Substitutions in a nanobody designed against a Microviridae nonstructural protein

Target, a nonstructural protein from Microviridae sp.: MGVHAPSSSIKGHNMTNQMYSIYDEIIQTYNLPFTAINDADAMRMFYNASLNEDTTLHKSPTDFTLYYVAEYNSDTGSYNNITPPKQIIKLTSLNQQNQINE

Starting binder, a nanobody (VHH): QVQLQESGGGLVQAGGSLRLSCAVSGSTVSDYDVGWYRQAPGKQREFVASILSDGLILYRDSVKGRFTISRDNAKNTVYLQMNSLKPEDTAVYYCNAVLFEDPELRIYSDYWGQGTQVTVSS

This is the structural model for those sequences.
């Protein structure tokens, strides 16, 4: 599920059409959505954002979960909402996968 | 032209193991974010695991600890070692490779394999 339709073969033509949001479990609020190519790309962006020590993502990682919320159709300018939003991964799971080296 | 060929699927008993391979031709595998997605009949395709070009490894929660993704640059191949298989792992598994052509504008090329069937009997 975190994949878009197969891309065009034209160089430089593919755009990110999948929309994700970081859900704050404590205040029960979805943050402003962002686009990504697929689930793996969104997970990378989520993880990298959590490395910023000035953010609540870094300070309170147990509170946050990544969701897939919509797909944008660049041909029509319209959105197809994912109802209900699809849970992708909890931030603590990403941190566990990537902190075990030391 | 970049092509992806999956192999290693099959029928296995619950608790068993399989190793999927995604062989890349026409380009260098380490330049790509390479991952596995799966789709069971009547369900949406879902993320399984990925090894990104910078070496970051990502897993879906339900496979963490049971599946291991790895990359062999000499063979230009990404592997998914699947242990402790469960009936709910039954699906067609697809390899996906992504190259960012313009990271600033987030323009990319992506490629998909044809899929390999994994069936886990109870």
């Amino acid at each position: 599920m975190g994949v878009h339709a197969p891309s065009s073969s034209i160089k430089g033509h593919n755009m990110t059409n999948q929309m994700y949001s970081i859900y704050d479990e404590i205040i029960q609020t979805y943050n402003l959505p962002f686009t990504a190519i697929n689930d793996a790309d969104a997970m990378r962006m989520f993880y990298n954002a959590s490395l910023n020590e000035d953010t609540t993502l870094h300070k309170s990682p147990t509170d946050f979960t990544l969701y897939y919320v919509a797909e944008y159709n660049s041909d029509t300018g319209s959105y197809n909402n994912i109802t209900p939003p699809k849970q992708i991964i909890k931030l603590t799971s990403l941190n566990q996968q990537n902190q075990i080296n030391e | 032209q970049v092509q992806l060929q999956e192999s290693g699927g099959g029928l296995v008993q619950a608790g068993g193991s399989l190793r999927l391979s995604c062989a890349v031709s026409g380009s260098t595998v380490s330049d790509y974010d390479v991952g596995w997605y799966r789709q069971a009949p009547g369900k949406q395709r879902e993320f399984v695991a990925s090894i990104l070009s910078d070496g970051l490894i990502l897993y879906r929660d339900s496979v963490k600890g049971r599946f291991t993704i790895s990359r062999d640059n000499a063979k230009n191949t990404v592997y998914l070692q699947m242990n402790s298989l469960k009936p709910e792992d039954t699906a067609v598994y697809y390899c996906n490779a992504v190259l960012f052509e313009d990271p600033e504008l987030r323009i990319y090329s992506d490629y998909w394999g044809q899929g390999t069937q994994v069936t886990v009997s109870s």

The site centers on a target helix bearing D39, A40, D41, M43, R44 and Y47, and on the preceding loop residues I37 and N38. The target's N-terminal region and a second helix, containing S93 and Q97, also meet the starting binder. Numbering is sequential along each chain and follows no antibody scheme. All structures and outcomes are computed, and none has been confirmed by experiment. Each variant is built on, and compared with, the best design so far, called the working design.

(1) Bearing D33P+N96S, the binder is predicted to bind far less strongly. Binder D33 in CDR1 forms a salt bridge with target R44, while N96 in CDR3 only grazes target N38. The variant has no reliable modelled pose. Proline removes the charge and constrains the backbone, which may explain the loss, although the serine could contribute. The starting sequence remains the working design.

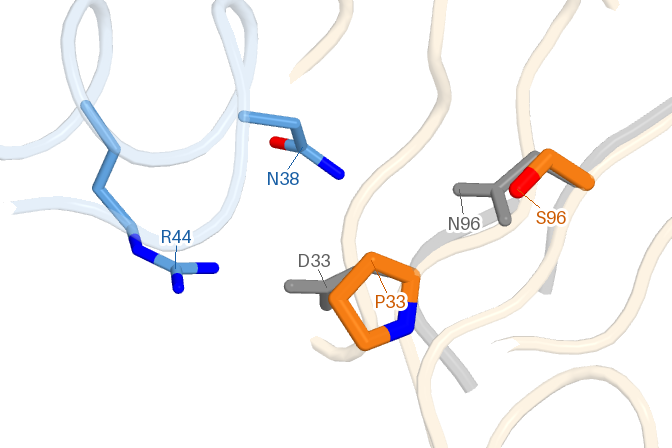
D33P+N96S laid onto the earlier pose near target N38 and R44, with old side chains gray, new ones orange and target residues blue. Each close-up shows one of several predicted models, with close polar atoms joined by dashes; some don't hold up in repeat predictions, and the text doesn't count them.

(2) Binding is evaluated for L58I+Y59F, which sharply hurts predicted binding. In CDR2, binder L58 rests against target A40 and M43, and Y59 lies against target Q97, hydrogen-bonding to it through the backbone. No dependable pose emerges. Isoleucine branches closer to the backbone and may fit the helix poorly, while phenylalanine lacks only a hydroxyl, but neither effect is isolated. The pair is discarded.

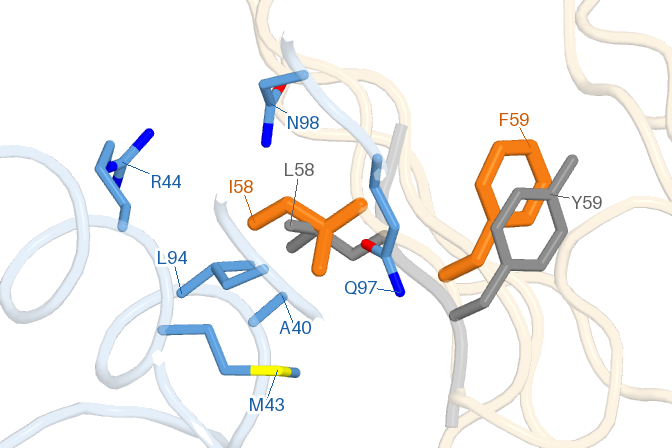
L58I+Y59F with target A40, M43, R44 and Q97.

(3) Introduced into this binder, E101Y+I107V is a large predicted setback. Both CDR3 residues are peripheral: E101 brushes target K11, and I107 brushes target H13 and N14. Such faint contacts do not explain why the variant cannot be placed with confidence. Neither substitution is kept.

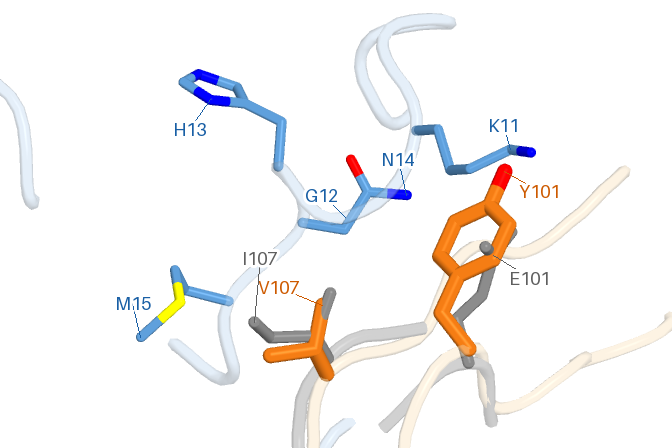
I107V+E101Y laid onto the earlier pose beside target K11 through M15.

(4) By the model's reckoning, the I57L+R106K variant binds about as well as the working design. In CDR3, lysine preserves the salt bridge from binder position 106 to target D41 and adds contact with target T16. In CDR2, L57 gains a backbone hydrogen bond to target N98. Meanwhile, binder Y37 loses contact with target N38, and binder Y108 loses its hydrogen bond to the target M15 backbone. Gains and losses appear to balance, and the working design stands.

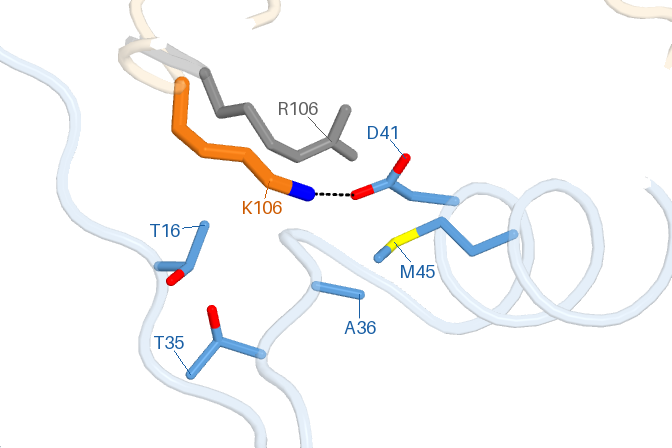
R106K with target T16, D41 and M45.

(5) With L56Q+Y108G, the binder likely ranks far below the working design. Binder L56 in CDR2 lies against target R44 and Y47. Y108 in CDR3 contacts target N14, M15 and I37 and hydrogen-bonds to the M15 backbone. The variant yields no trustworthy pose. Glutamine may be too polar for the packing at 56, and glycine may loosen CDR3. Both are rejected.

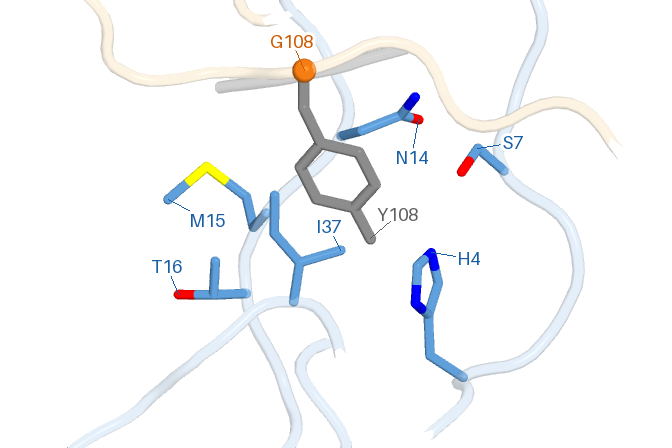
Y108G laid onto the earlier pose near target N14, M15 and I37.

(6) Bearing S50R+Y108F, the binder is expected to bind much more weakly. Binder S50 in CDR2 sits just within reach of target A40, where a long, charged arginine may not fit. Phenylalanine keeps the ring at 108 but lacks the hydroxyl available for bonding to the target M15 backbone. With no secure pose, the cause stays uncertain, and the pair is dropped.

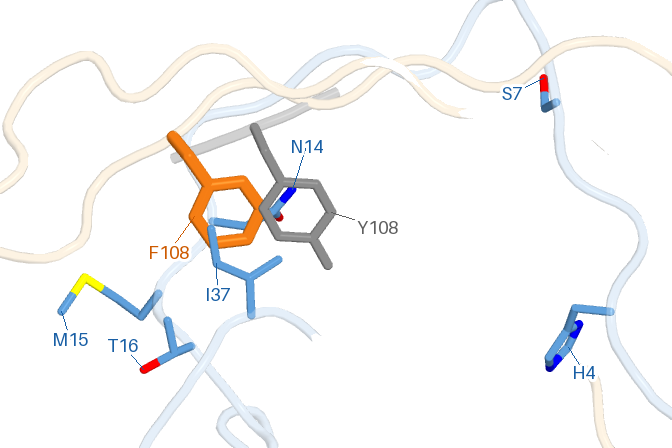
Y108F with target N14, M15 and I37.

(7) Evaluation of F100W+D110M indicates that it helps predicted binding. In CDR3, the larger W100 keeps the phenylalanine's contact with target I37 and also reaches target D41. Binder D110 only skims target S7, whereas M110 packs against I37 and forms a backbone-to-backbone hydrogen bond with target I10. Binder Y108 loses its target N14 contact and M15 hydrogen bond. Fuller nonpolar coverage of I37 plausibly outweighs those losses. This variant becomes the working design.

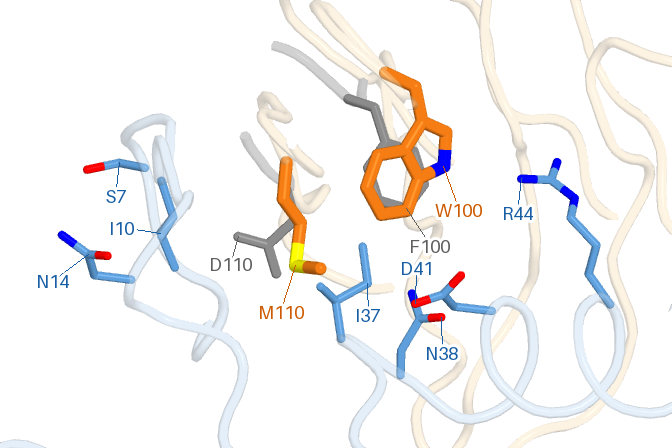
D110M+F100W with target S7, I10, I37 and D41.

(8) Introduced into the new working design, L52F+Y108A is a predicted improvement. In CDR2, F52 touches target A40 as well as R44, which the leucine already contacted. Binder Y108, by now lying against target G12 and I37 with a backbone bond to G12, gives way to an alanine that only grazes target H13 and I37. The pose shifts: binder R45 gains a backbone hydrogen bond to target K86, and binder L58 moves from target A40 to R44. The added ring may cover the helix better, and the tyrosine appears dispensable in this setting. Both substitutions are carried forward.

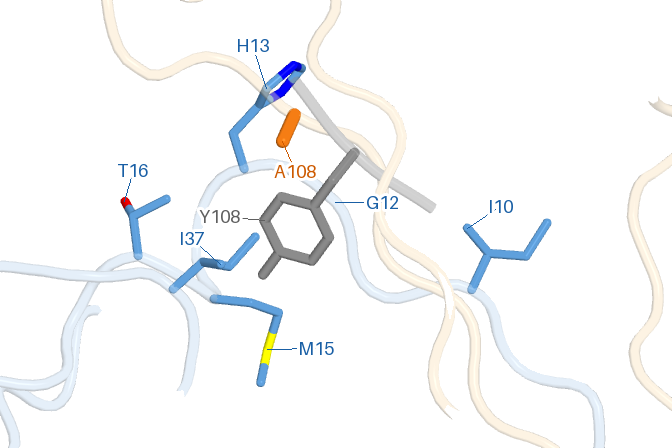
Y108A with target G12, H13 and I37.

(9) By the model's reckoning, the P103R+A108Y variant is a weaker binder. The restored tyrosine regains its contacts with target G12 and I37, binder M110 again bonds to the target I10 backbone, and binder Y111 meets target S9. However, CDR3 position 103, previously without a stable contact, now holds a positive charge near target R44. Repulsion, or the loss of proline's rigidity, may outweigh the added contacts. The working design is unchanged.

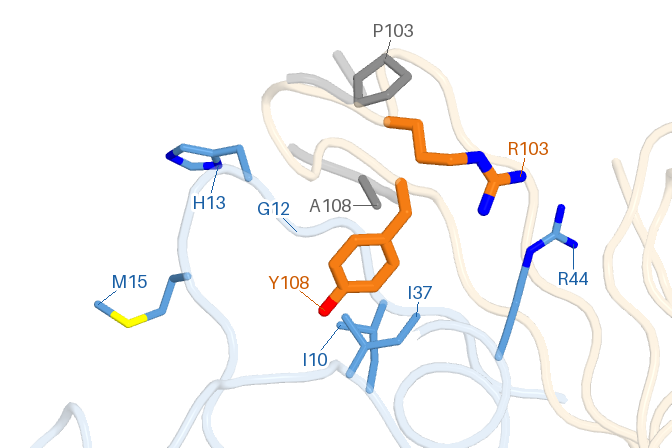
A108Y+P103R with target G12, I37 and R44.

(10) With D33E+R106L, the binder's predicted rank falls far below the working design. Binder D33 pairs with target R44, while R106 pairs with target D41 and lies along target M45. No reliable pose results. Glutamate retains the charge at greater length, but leucine cannot form a salt bridge and is the likelier cause. Neither is retained.

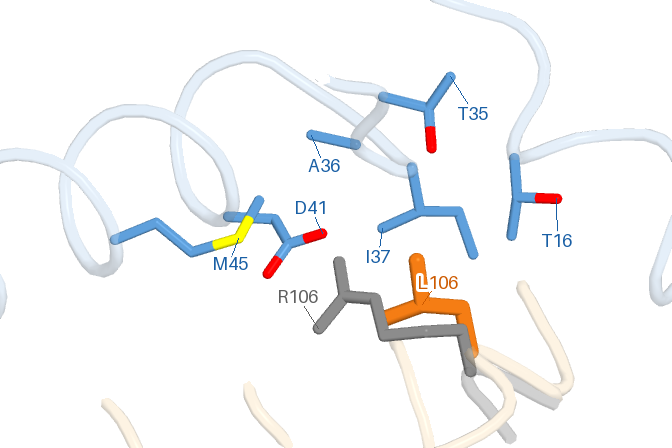
R106L laid onto the earlier pose near target D41 and M45.

(11) Bearing F52G+Y59R, the binder is predicted to bind less strongly. Glycine gives up the ring's packing against target A40 and R44, leaving only marginal contact with R44. Binder R59 keeps the backbone hydrogen bond to target Q97 but loses the tyrosine's packing there. Reduced coverage of both helices probably accounts for the decline, and the pair is set aside.

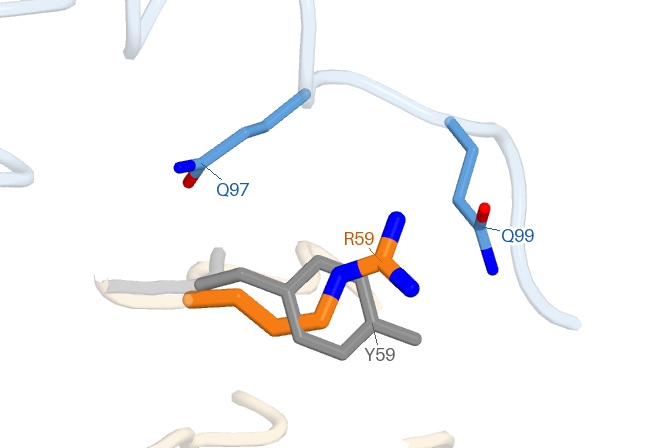
Y59R with target Q97 and Q99.

(12) Binding is evaluated for Y59S+R106H, which hurts predicted binding. Serine likewise preserves only the backbone bond to target Q97. Histidine, shorter than arginine and mostly uncharged, touches target T16 but loses the D41 salt bridge and the M45 contact. Either loss could be responsible. The working design stands.

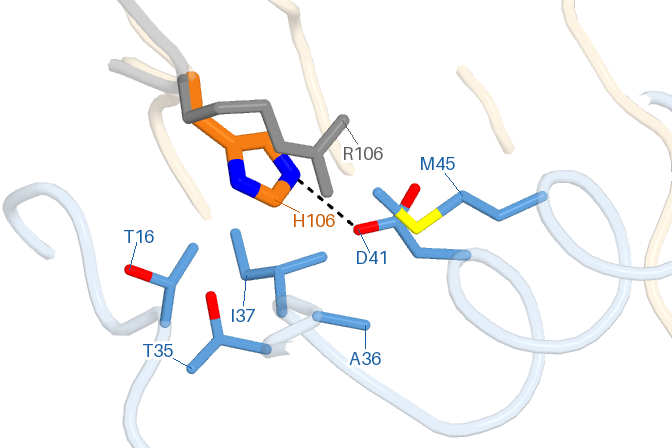
R106H with target T16, D41 and M45.

(13) Introduced into this binder, L56F+S109E improves predicted binding. Binder F56 contacts target R44 and Y47, as leucine did, but offers a broader, flat surface. In CDR3, S109 has no consistent partner, whereas E109 lies against target K11 and forms a salt bridge with it. The pose shifts, and the gain may come from the ring, the charge pair or both. This variant becomes the working design.

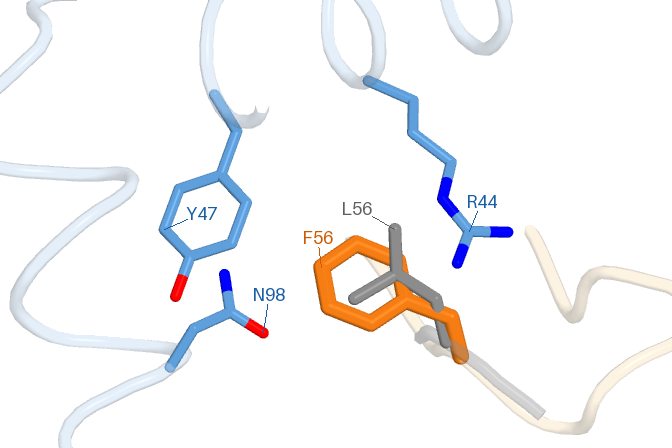
L56F with target R44, Y47 and N98.

(14) By the model's reckoning, the F52I+M110N variant binds more weakly than the working design. Binder I52 loses target A40 and only skims R44. N110 still contacts target I37 and adds a backbone-to-backbone bond with target G12. As the pose shifts, binder L58 returns from target R44 to A40. Thinner packing on R44 and a polar side chain beside I37 are both plausible costs. The pair is not kept.

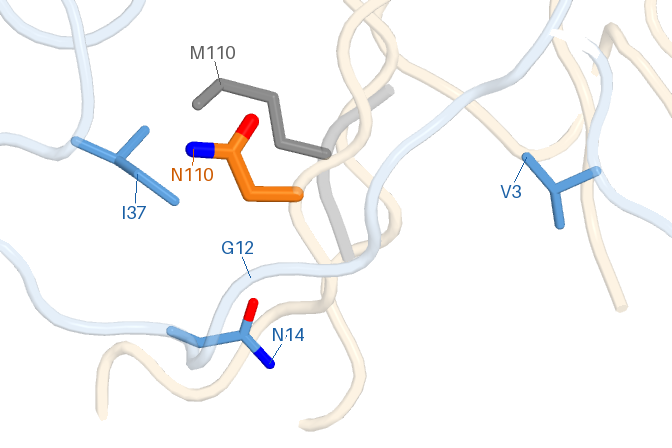
M110N with target G12 and I37.

(15) With F56Y+V98L, the binder is expected to rank below the working design. Binder Y56 retains target R44 and Y47, reaches target N98 and N101, and hydrogen-bonds to N98. In CDR3, L98 contacts target I37, as valine did. The pose shifts, adding backbone hydrogen bonds from binder L4, I57 and M110 to target S9, N101 and G12, respectively, while binder R106 loses target M45. These mostly added contacts do not readily explain the decline. Both substitutions are rejected.

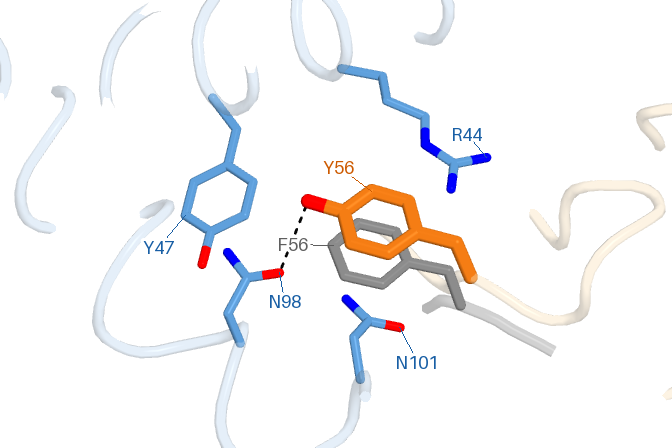
F56Y with target R44, Y47, N98 and N101.

(16) Bearing F52I+R106L, the binder is predicted to bind far less strongly. The substitutions remove the ring against target A40 and R44 and the arginine that engages target D41 and M45, and no dependable pose remains. F52I accompanies a smaller loss in variant 14, while R106L accompanies a similar collapse in variant 10, which casts suspicion on the leucine. The pair is discarded.

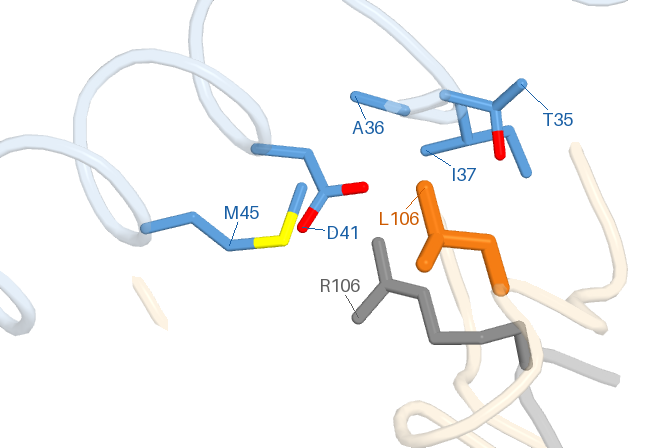
R106L laid onto the earlier pose beside target I37, D41 and M45.

The best design overall is variant 13, carrying L52F+L56F+F100W+Y108A+S109E+D110M. Its modelled interface is confident, and its predicted binding is far better than that of the starting design.

Final sequence: QVQLQESGGGLVQAGGSLRLSCAVSGSTVSDYDVGWYRQAPGKQREFVASIFSDGFILYRDSVKGRFTISRDNAKNTVYLQMNSLKPEDTAVYYCNAVLWEDPELRIAEMYWGQGTQVTVSS

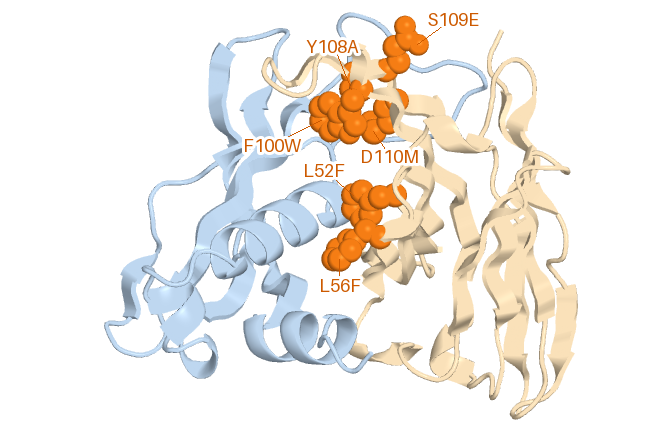
The final complex, with the target pale blue, the binder pale orange and side chains that differ from the start as orange spheres.

Because substitutions come in pairs, individual preferences are inferred. The predictions favor broad nonpolar coverage of the target's central helix: phenylalanines at binder 52 and 56 against target A40, R44 and Y47, supported by binder F47 and L58 on target M43. They also favor surrounding target I37 with binder V98, W100 and M110. At the margins, the modelled interface uses complementary charges, with binder R106 facing target D41, binder E109 facing target K11, and binder D54 facing target R44. Lysine appears tolerated at 106. Tyrosine is best retained at binder 59, near target Q97, while alanine suffices at 108 in the final setting.

The predictions argue against losing the positive charge at binder 106, removing the ring at 52, placing polar side chains at 56 or 110, and bringing another positive charge near target R44. They also counsel caution in altering binder D33 or enlarging S50. Extra contacts and hydrogen bonds alone do not ensure stronger predicted binding.